# Shaping a minibinder against a receptor death domain

Target sequence: QEEVEKLLSSSAEETWRQLAGELGYKEDLIDCFTREESPARALLADWSAKETATLDALLVALRKIQRGDIAESLYSES

Starting binder sequence: SAIRDFLIEQFELRAEKVLGAARSPRLARQLRRLIRIARRLKSDRGMSSKEKMEIFFAADRELTRVIRQVKRVNNN

Co-folded model of the target and the binder:
């Protein structure tokens, strides 16, 4: 699960933070995730619980923040 | 991939939560089927990543439709 964190924290501007903004999270809520042991996992878990969360919406958001490479990683063999 | 596996796990947890709120036996059966799909996606060693993603996308779209129906039944 550290691999999820590495992929979403790999940029000069943290990718999970950009993703949270694209998914509609406000700055004060985004700041709460910084206190988690794994902010990226906490974000994805919180977002996945929402009724509007879809896999398509996640991939669109990743592409909008220039991280289509992460979207492609879903097709990687385990 | 680690991200795919994590998202499938979150999908399963979500389907289980919705199942707990379902009042319709038909919708409950659909939710149990979606949960079984998630478990197969996690355990099947012979399925390619592409096949897993195709099934996961279809399951995800179906869960979206089922959630809407559960809410409509619960609100009526």
């Amino acid at each position: 699960q550290e691999e999820v964190e590495k992929l979403l924290s790999s940029s000069a501007e943290e990718t999970w933070r950009q993703l949270a903004g694209e998914l509609g999270y406000k700055e004060d809520l985004i700041d709460c995730f910084t206190r988690e042991e794994s902010p990226a996992r906490a974000l994805l878990a919180d977002w996945s619980a929402k009724e509007t969360a879809t896999l398509d919406a996640l991939l669109v958001a990743l592409r909008k923040i220039q991280r289509g490479d992460i979207a492609e990683s879903l097709y990687s063999e385990s | 991939s680690a991200i795919r596996d994590f998202l499938i796990e979150q999908f399963e947890l979500r389907a289980e939560k919705v199942l707990g709120a379902a009042r319709s036996p038909r919708l409950a059966r659909q939710l149990r089927r979606l949960i079984r799909i998630a478990r197969r996606l996690k355990s099947d060693r012979g399925m390619s990543s592409k096949e897993k993603m195709e099934i996961f996308f279809a399951a995800d779209r179906e869960l979206t439709r089922v959630i809407r129906q559960v809410k409509r039944v619960n609100n009526n």

The target is the death domain of chicken tumor necrosis factor receptor superfamily member 16, and the binder is a helical protein of 76 residues. The site centers on a hydrophobic surface formed by target L44, L55, L58, L59, L74 and Y75. Around it lie charged side chains and accessible backbone, notably along target K50 to A53 and the tail, S76 to S78. The binder meets this site with helices 1 and 3.

Every structure and effect described here is predicted, and none rests on measurement. Each round applies changes to the working design, the best binder so far.

## Round 1: S49K and F57L

On helix 3, binder S49 rests against target Y75 and hydrogen-bonds to S76 and E77, while binder F57 covers target L55, D56 and L59. Carrying S49K and F57L, the binder forms a predicted interaction that matches that of the working design, so neither is kept.

The lysine lies along the target's tail without serine's hydrogen bonds, and the leucine reaches only target L55. A new backbone bond from binder K50 to target Y75 may compensate.

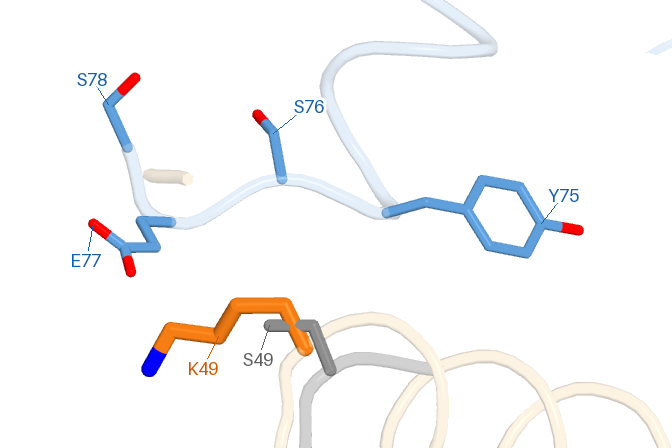
Binder S49K beside target Y75, S76, E77 and S78, with the old side chain gray, the new one orange and target residues blue. Dashes in these pictures mark polar contacts in a single prediction; the text counts only contacts that most of the models share.

## Round 2: A2E

Binder A2, at the start of helix 1, touches target E3. Relative to the working design, A2E seems to leave modeled complex formation unaffected and is set aside.

The glutamate leaves target E3, perhaps through charge repulsion, and only grazes S78. The alanine's contact appears dispensable.

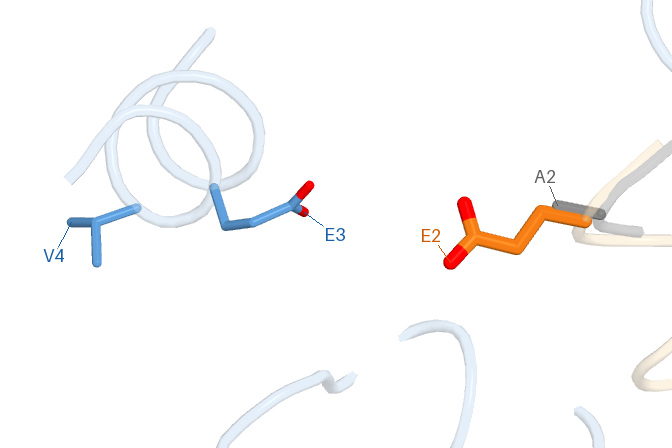
Binder A2E with target E3 and V4.

## Round 3: S49N and D60W

Binder S49 bonds to the target's tail, and binder D60, on helix 3, touches target L55 and hydrogen-bonds to its backbone. Modeling suggests that, with S49N and D60W, the binder retains its affinity. The working design stays.

Asparagine preserves the bond to target S76. Tryptophan spreads over target W47, S48 and L55 and bonds to the A53 backbone, but binder L7 loses target L58. Gains and losses may cancel.

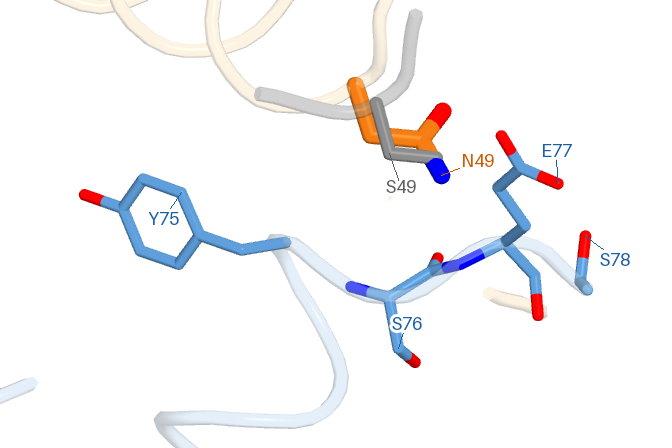
Binder S49N with target Y75, S76, E77 and S78.

## Round 4: S1Q and F6N

Binder S1 hydrogen-bonds to the backbone of target S73 and S76, and binder F6, on helix 1, lies against target R41 and L44. Following S1Q and F6N, the target is expected to be bound far worse than by the working design, and both are dropped.

No reliable bound arrangement emerges. Replacing a hydrophobic ring with a small polar amide is a plausible cause, although S1Q may contribute.

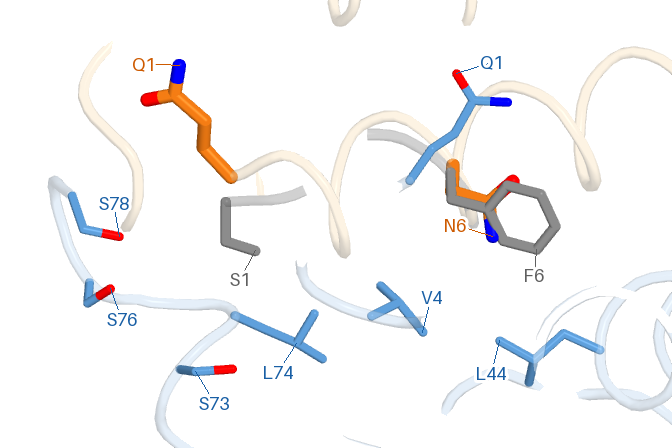
Binder S1Q and F6N amid target residues including L44, S73, L74 and S76.

## Round 5: S48A

Binder S48, in the loop before helix 3, only brushes target E77. With S48A, the computed interaction is about as strong as the working design's, and serine stays.

Alanine makes the same glancing contact, suggesting that the hydroxyl adds little.

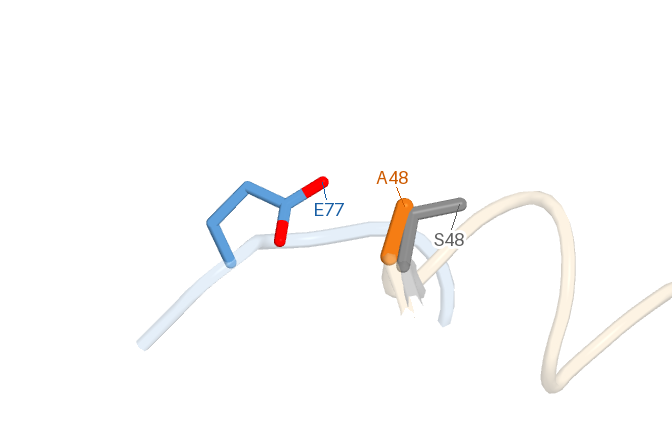
Binder S48A near target E77.

## Round 6: F6E and F57K

Binder F6 contacts target R41 and L44, and binder F57 contacts target L55, D56 and L59. Relative to the working design, F6E with F57K is predicted to strongly disfavor complex formation, so the pair is discarded.

Glutamate forms a salt bridge with target R41 but gives up L44, and lysine keeps only target L55. The bridge probably cannot repay the cost of trading both rings for charges beside a hydrophobic surface.

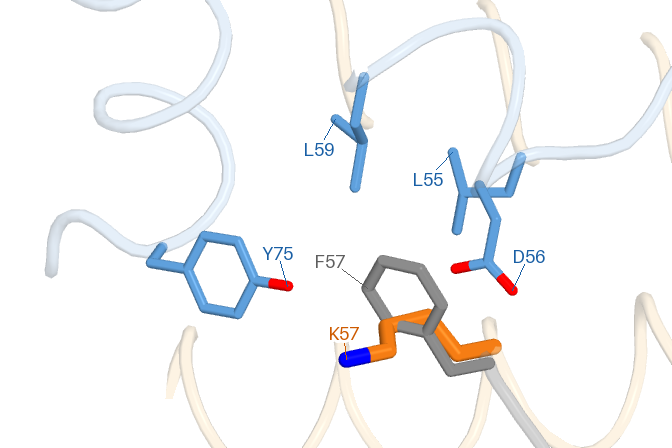
Binder F57K with target L55, D56, L59 and Y75.

## Round 7: S49R and F57W

Binder S49 sits against target Y75 and the tail, and binder F57 against target L55, D56 and L59. Modeling suggests that, upon S49R and F57W, the binder loses much of its affinity. Neither is kept.

The binder cannot be placed with confidence, so contacts offer no explanation. Both side chains grow, and either might crowd helix 3 off the target.

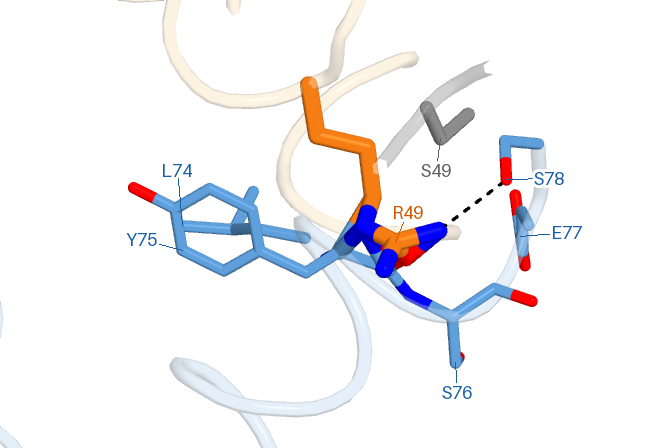
Binder S49R with target L74 through S78.

## Round 8: I3Q and M53L

Binder I3 and M53 converge on target L74 from helices 1 and 3, and the methionine also meets target Y75. After I3Q and M53L, predicted binding is far worse than the working design's, and the pair is dropped.

The modeled complex is too uncertain to interpret. Polar glutamine may suit this hydrophobic spot poorly, or branched leucine may lack methionine's reach.

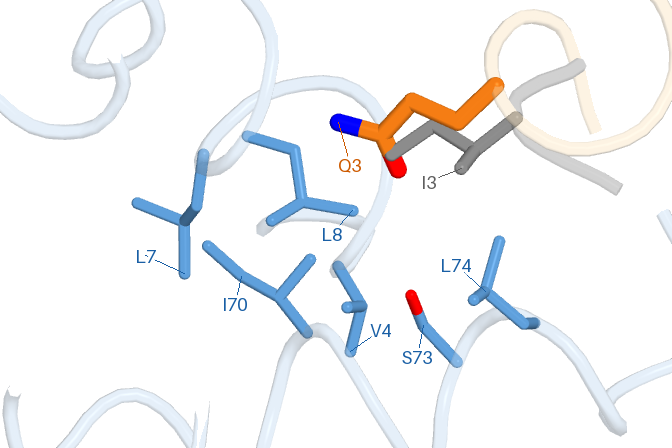
Binder I3Q with target V4, L7, L8, I70, S73 and L74.

## Round 9: A2H and F57R

Binder A2 touches target E3, and binder F57 spans target L55, D56 and L59. Carrying A2H and F57R, the binder forms a modeled interaction on a par with that of the working design, which stays.

Histidine merely skims target S78. Arginine lies across target L55 and L59, forms a salt bridge with D56 and hydrogen-bonds to Y75. Binder position 57 thus seems not to require a ring, and can accept a charge that finds partners.

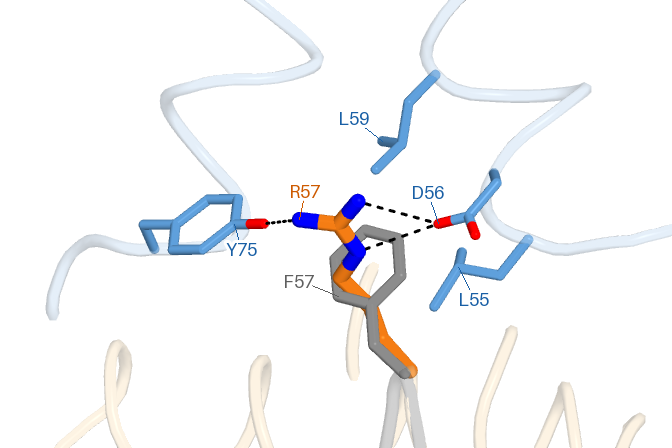
Binder F57R with target L55, D56, L59 and Y75.

## Round 10: F6W and F56L

Binder F6 rests on target R41 and L44, and binder F56, on helix 3, on target L55. Compared with the working design, F6W with F56L seems to greatly disfavor the modeled complex. Both phenylalanines remain.

Tryptophan keeps target L44 but turns from R41 toward Q1 and V4. The new leucine still touches target L55, while binder R4 loses its bonds to target L74 and S76. A larger ring and a smaller hydrophobe may together shift how the helices sit.

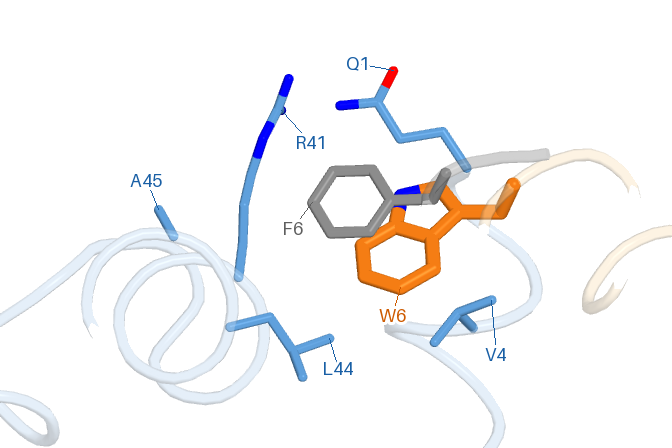
Binder F6W with target Q1, V4, R41, L44 and A45.

## Round 11: F57L

Binder F57, which covers target L55, D56 and L59, now becomes leucine on its own. Modeling suggests a slight gain in affinity, and F57L enters the working design.

Leucine touches only target L55, but binder M53 now reaches that residue too, and binder K50 forms a backbone bond with target Y75. The smaller side chain may let helix 3 settle better. In round 1, S49K perhaps masked this small benefit.

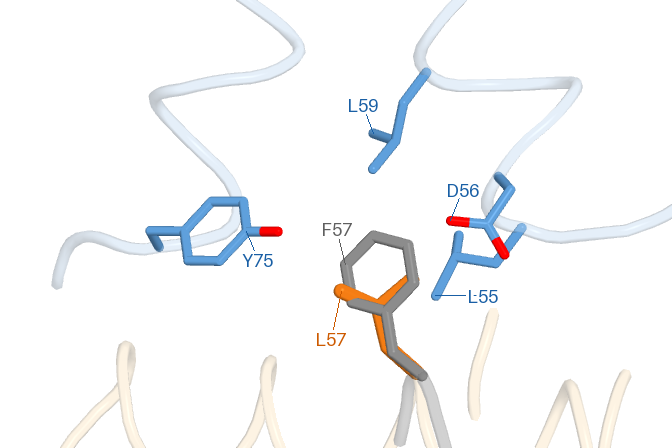
Binder F57L with target L55, D56, L59 and Y75.

## Round 12: R4Y

Binder R4, on helix 1, hydrogen-bonds to the backbone of target L74. Following R4Y, the target is expected to be bound worse than by the working design, so arginine stays.

Tyrosine loses that bond and scarcely reaches target L74. Arginine's long, flexible donor probably suits the free backbone carbonyls at the end of this target helix better than a rigid ring does.

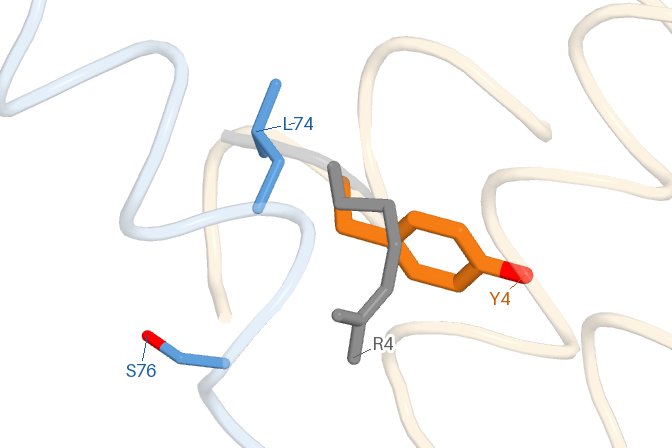
Binder R4Y with target L74 and S76.

## Round 13: M53V

Binder M53 now nestles among target L55, L59, L74 and Y75. With M53V, the predicted interaction is weaker than the working design's, and methionine is retained.

Valine keeps target L74 and Y75 but loses L55 and L59. It is probably too short to span the patch, and its β-branching is also less favorable in a helix.

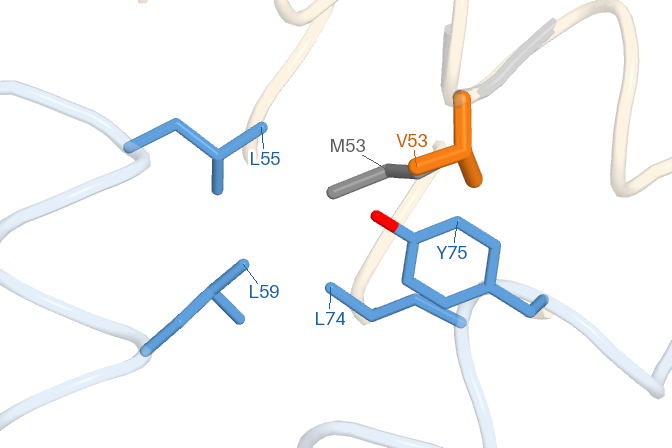
Binder M53V with target L55, L59, L74 and Y75.

## Round 14: S49G and K71R

At opposite ends of helix 3, binder S49 touches target Y75 and bonds to S76 and E77, while binder K71 forms a salt bridge with target E51. Relative to the working design, S49G with K71R is predicted to favor complex formation. Both are carried forward.

Arginine preserves the bridge, and glycine makes only faint contact. Binder R4 gains bonds to the backbone of target E77 and S78, and binder S1 gains one to target S78. Removing the serine may free the tail to engage helix 1, though neither change can be credited alone.

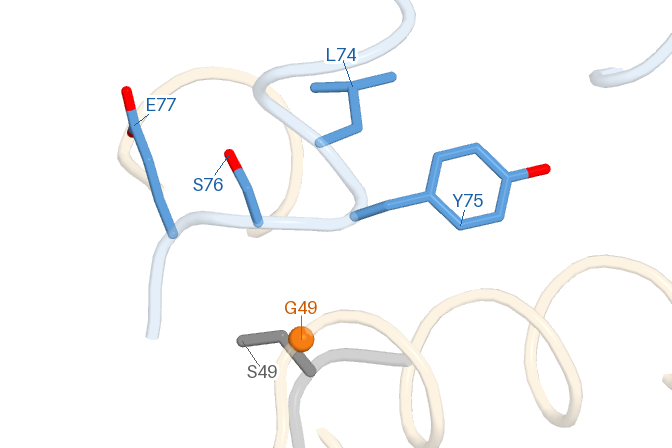
Binder S49G with target L74, Y75, S76 and E77.

## Round 15: I3Y and Q10P

On helix 1, binder I3 fits against target V4, L7 and L74, and binder Q10 against target A45 and S48. Modeling suggests that I3Y with Q10P costs a great deal of affinity, and both are discarded.

No dependable pose is found. Proline may disrupt the helix, and tyrosine may be too bulky for the space isoleucine fills.

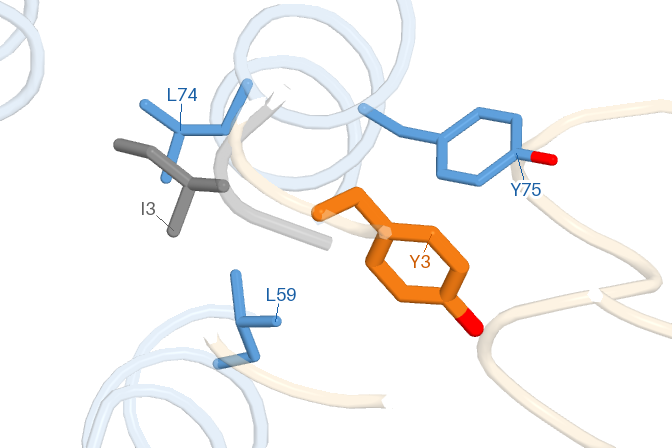
Binder I3Y with target L59, L74 and Y75, the old binder overlaid on the new pose.

## Round 16: I3L and R14K

Binder I3 contacts target V4, L7 and L74. Farther along helix 1, binder R14 touches target E51 and bonds to the target's K50 backbone. Following I3L and R14K, the target is expected to be bound better, and both join the working design.

Leucine keeps the same hydrophobic partners. Lysine bonds to the backbone of target S48, K50 and A53, and binder I67 now meets target E51. The compact ammonium group may fit this cluster of carbonyls well, but leucine's shape and helix preference could also contribute.

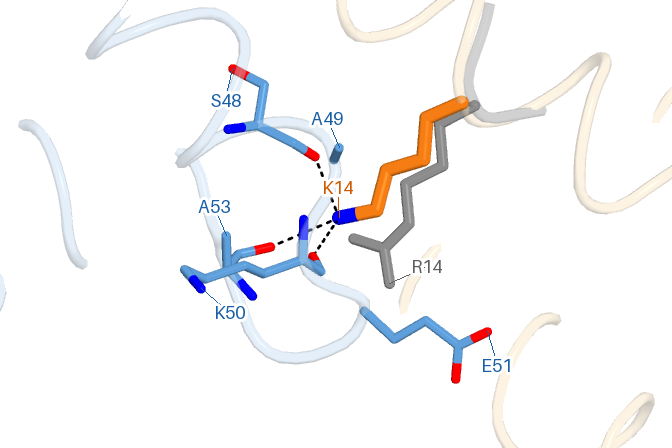
Binder R14K with target S48, A49, K50, E51 and A53.

## Round 17: E9T and T64Y

Binder E9, on helix 1, has no lasting target contact, and binder T64, on helix 3, just grazes target T54. Carrying E9T and T64Y, the binder matches the working design in predicted strength, so neither is adopted.

Threonine likewise finds no steady partner. Tyrosine lies against target T52 and T54, but binder L3 loses target V4 and L7, possibly offsetting the gain.

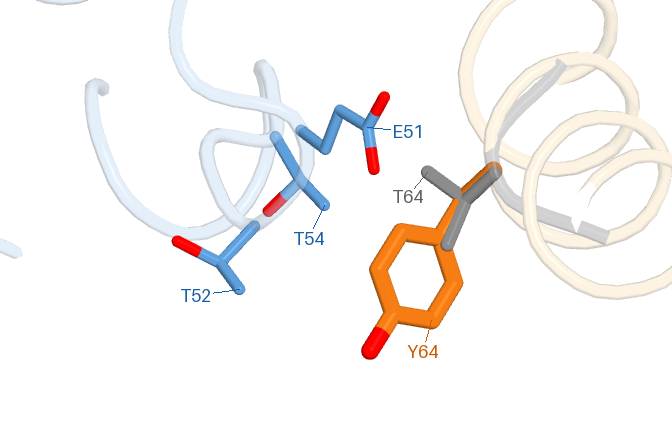
Binder T64Y with target E51, T52 and T54.

## The final design

The best design, from round 16, carries I3L, R14K, S49G, F57L and K71R. It is predicted to bind far better than the start, with a confidently modeled interface.

Final sequence: SALRDFLIEQFELKAEKVLGAARSPRLARQLRRLIRIARRLKSDRGMSGKEKMEIFLAADRELTRVIRQVRRVNNN

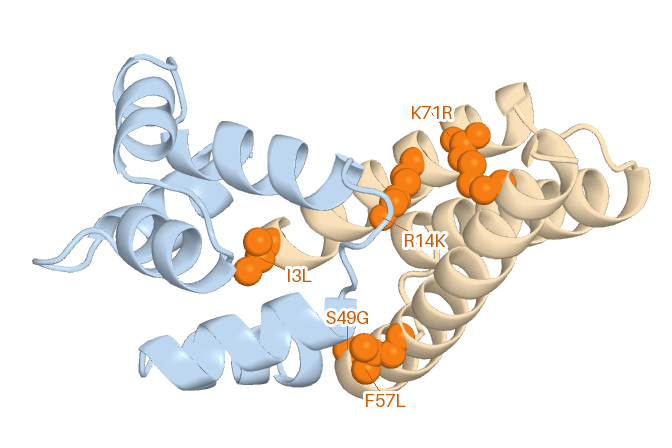
The final complex, with the target pale blue, the binder pale orange and side chains that differ from the start as orange spheres.

## What this target wants

The predictions favor a hydrophobic center of well-sized side chains. On helix 1, binder L3 meets target V4, L7 and L74, binder F6 covers target R41 and L44, and binder L7 touches target L58. On helix 3, binder M53 supplies the reach to span target L55 to Y75, while binder F56 and L57 rest on target L55. Leucine is slightly preferred to phenylalanine at 57.

At the rim, the predictions favor positively charged donors facing target backbone, with arginine at binder position 4 and lysine at 14. Binder R61 and R71 pair with target D56 and E51, and glycine at binder position 49 may leave room for the tail. The support for binder L3 with K14, and G49 with R71, applies to each pair together.

Extra contact from large rings at binder positions 60 and 64 brings no predicted gain in the pairs tried. The predictions argue directly against valine at 53 and tyrosine at 4. Less certainly, because these changes come in pairs, they discourage polar or bulkier residues at 3 and 6, proline within helix 1, and arginine at 49 combined with tryptophan at 57.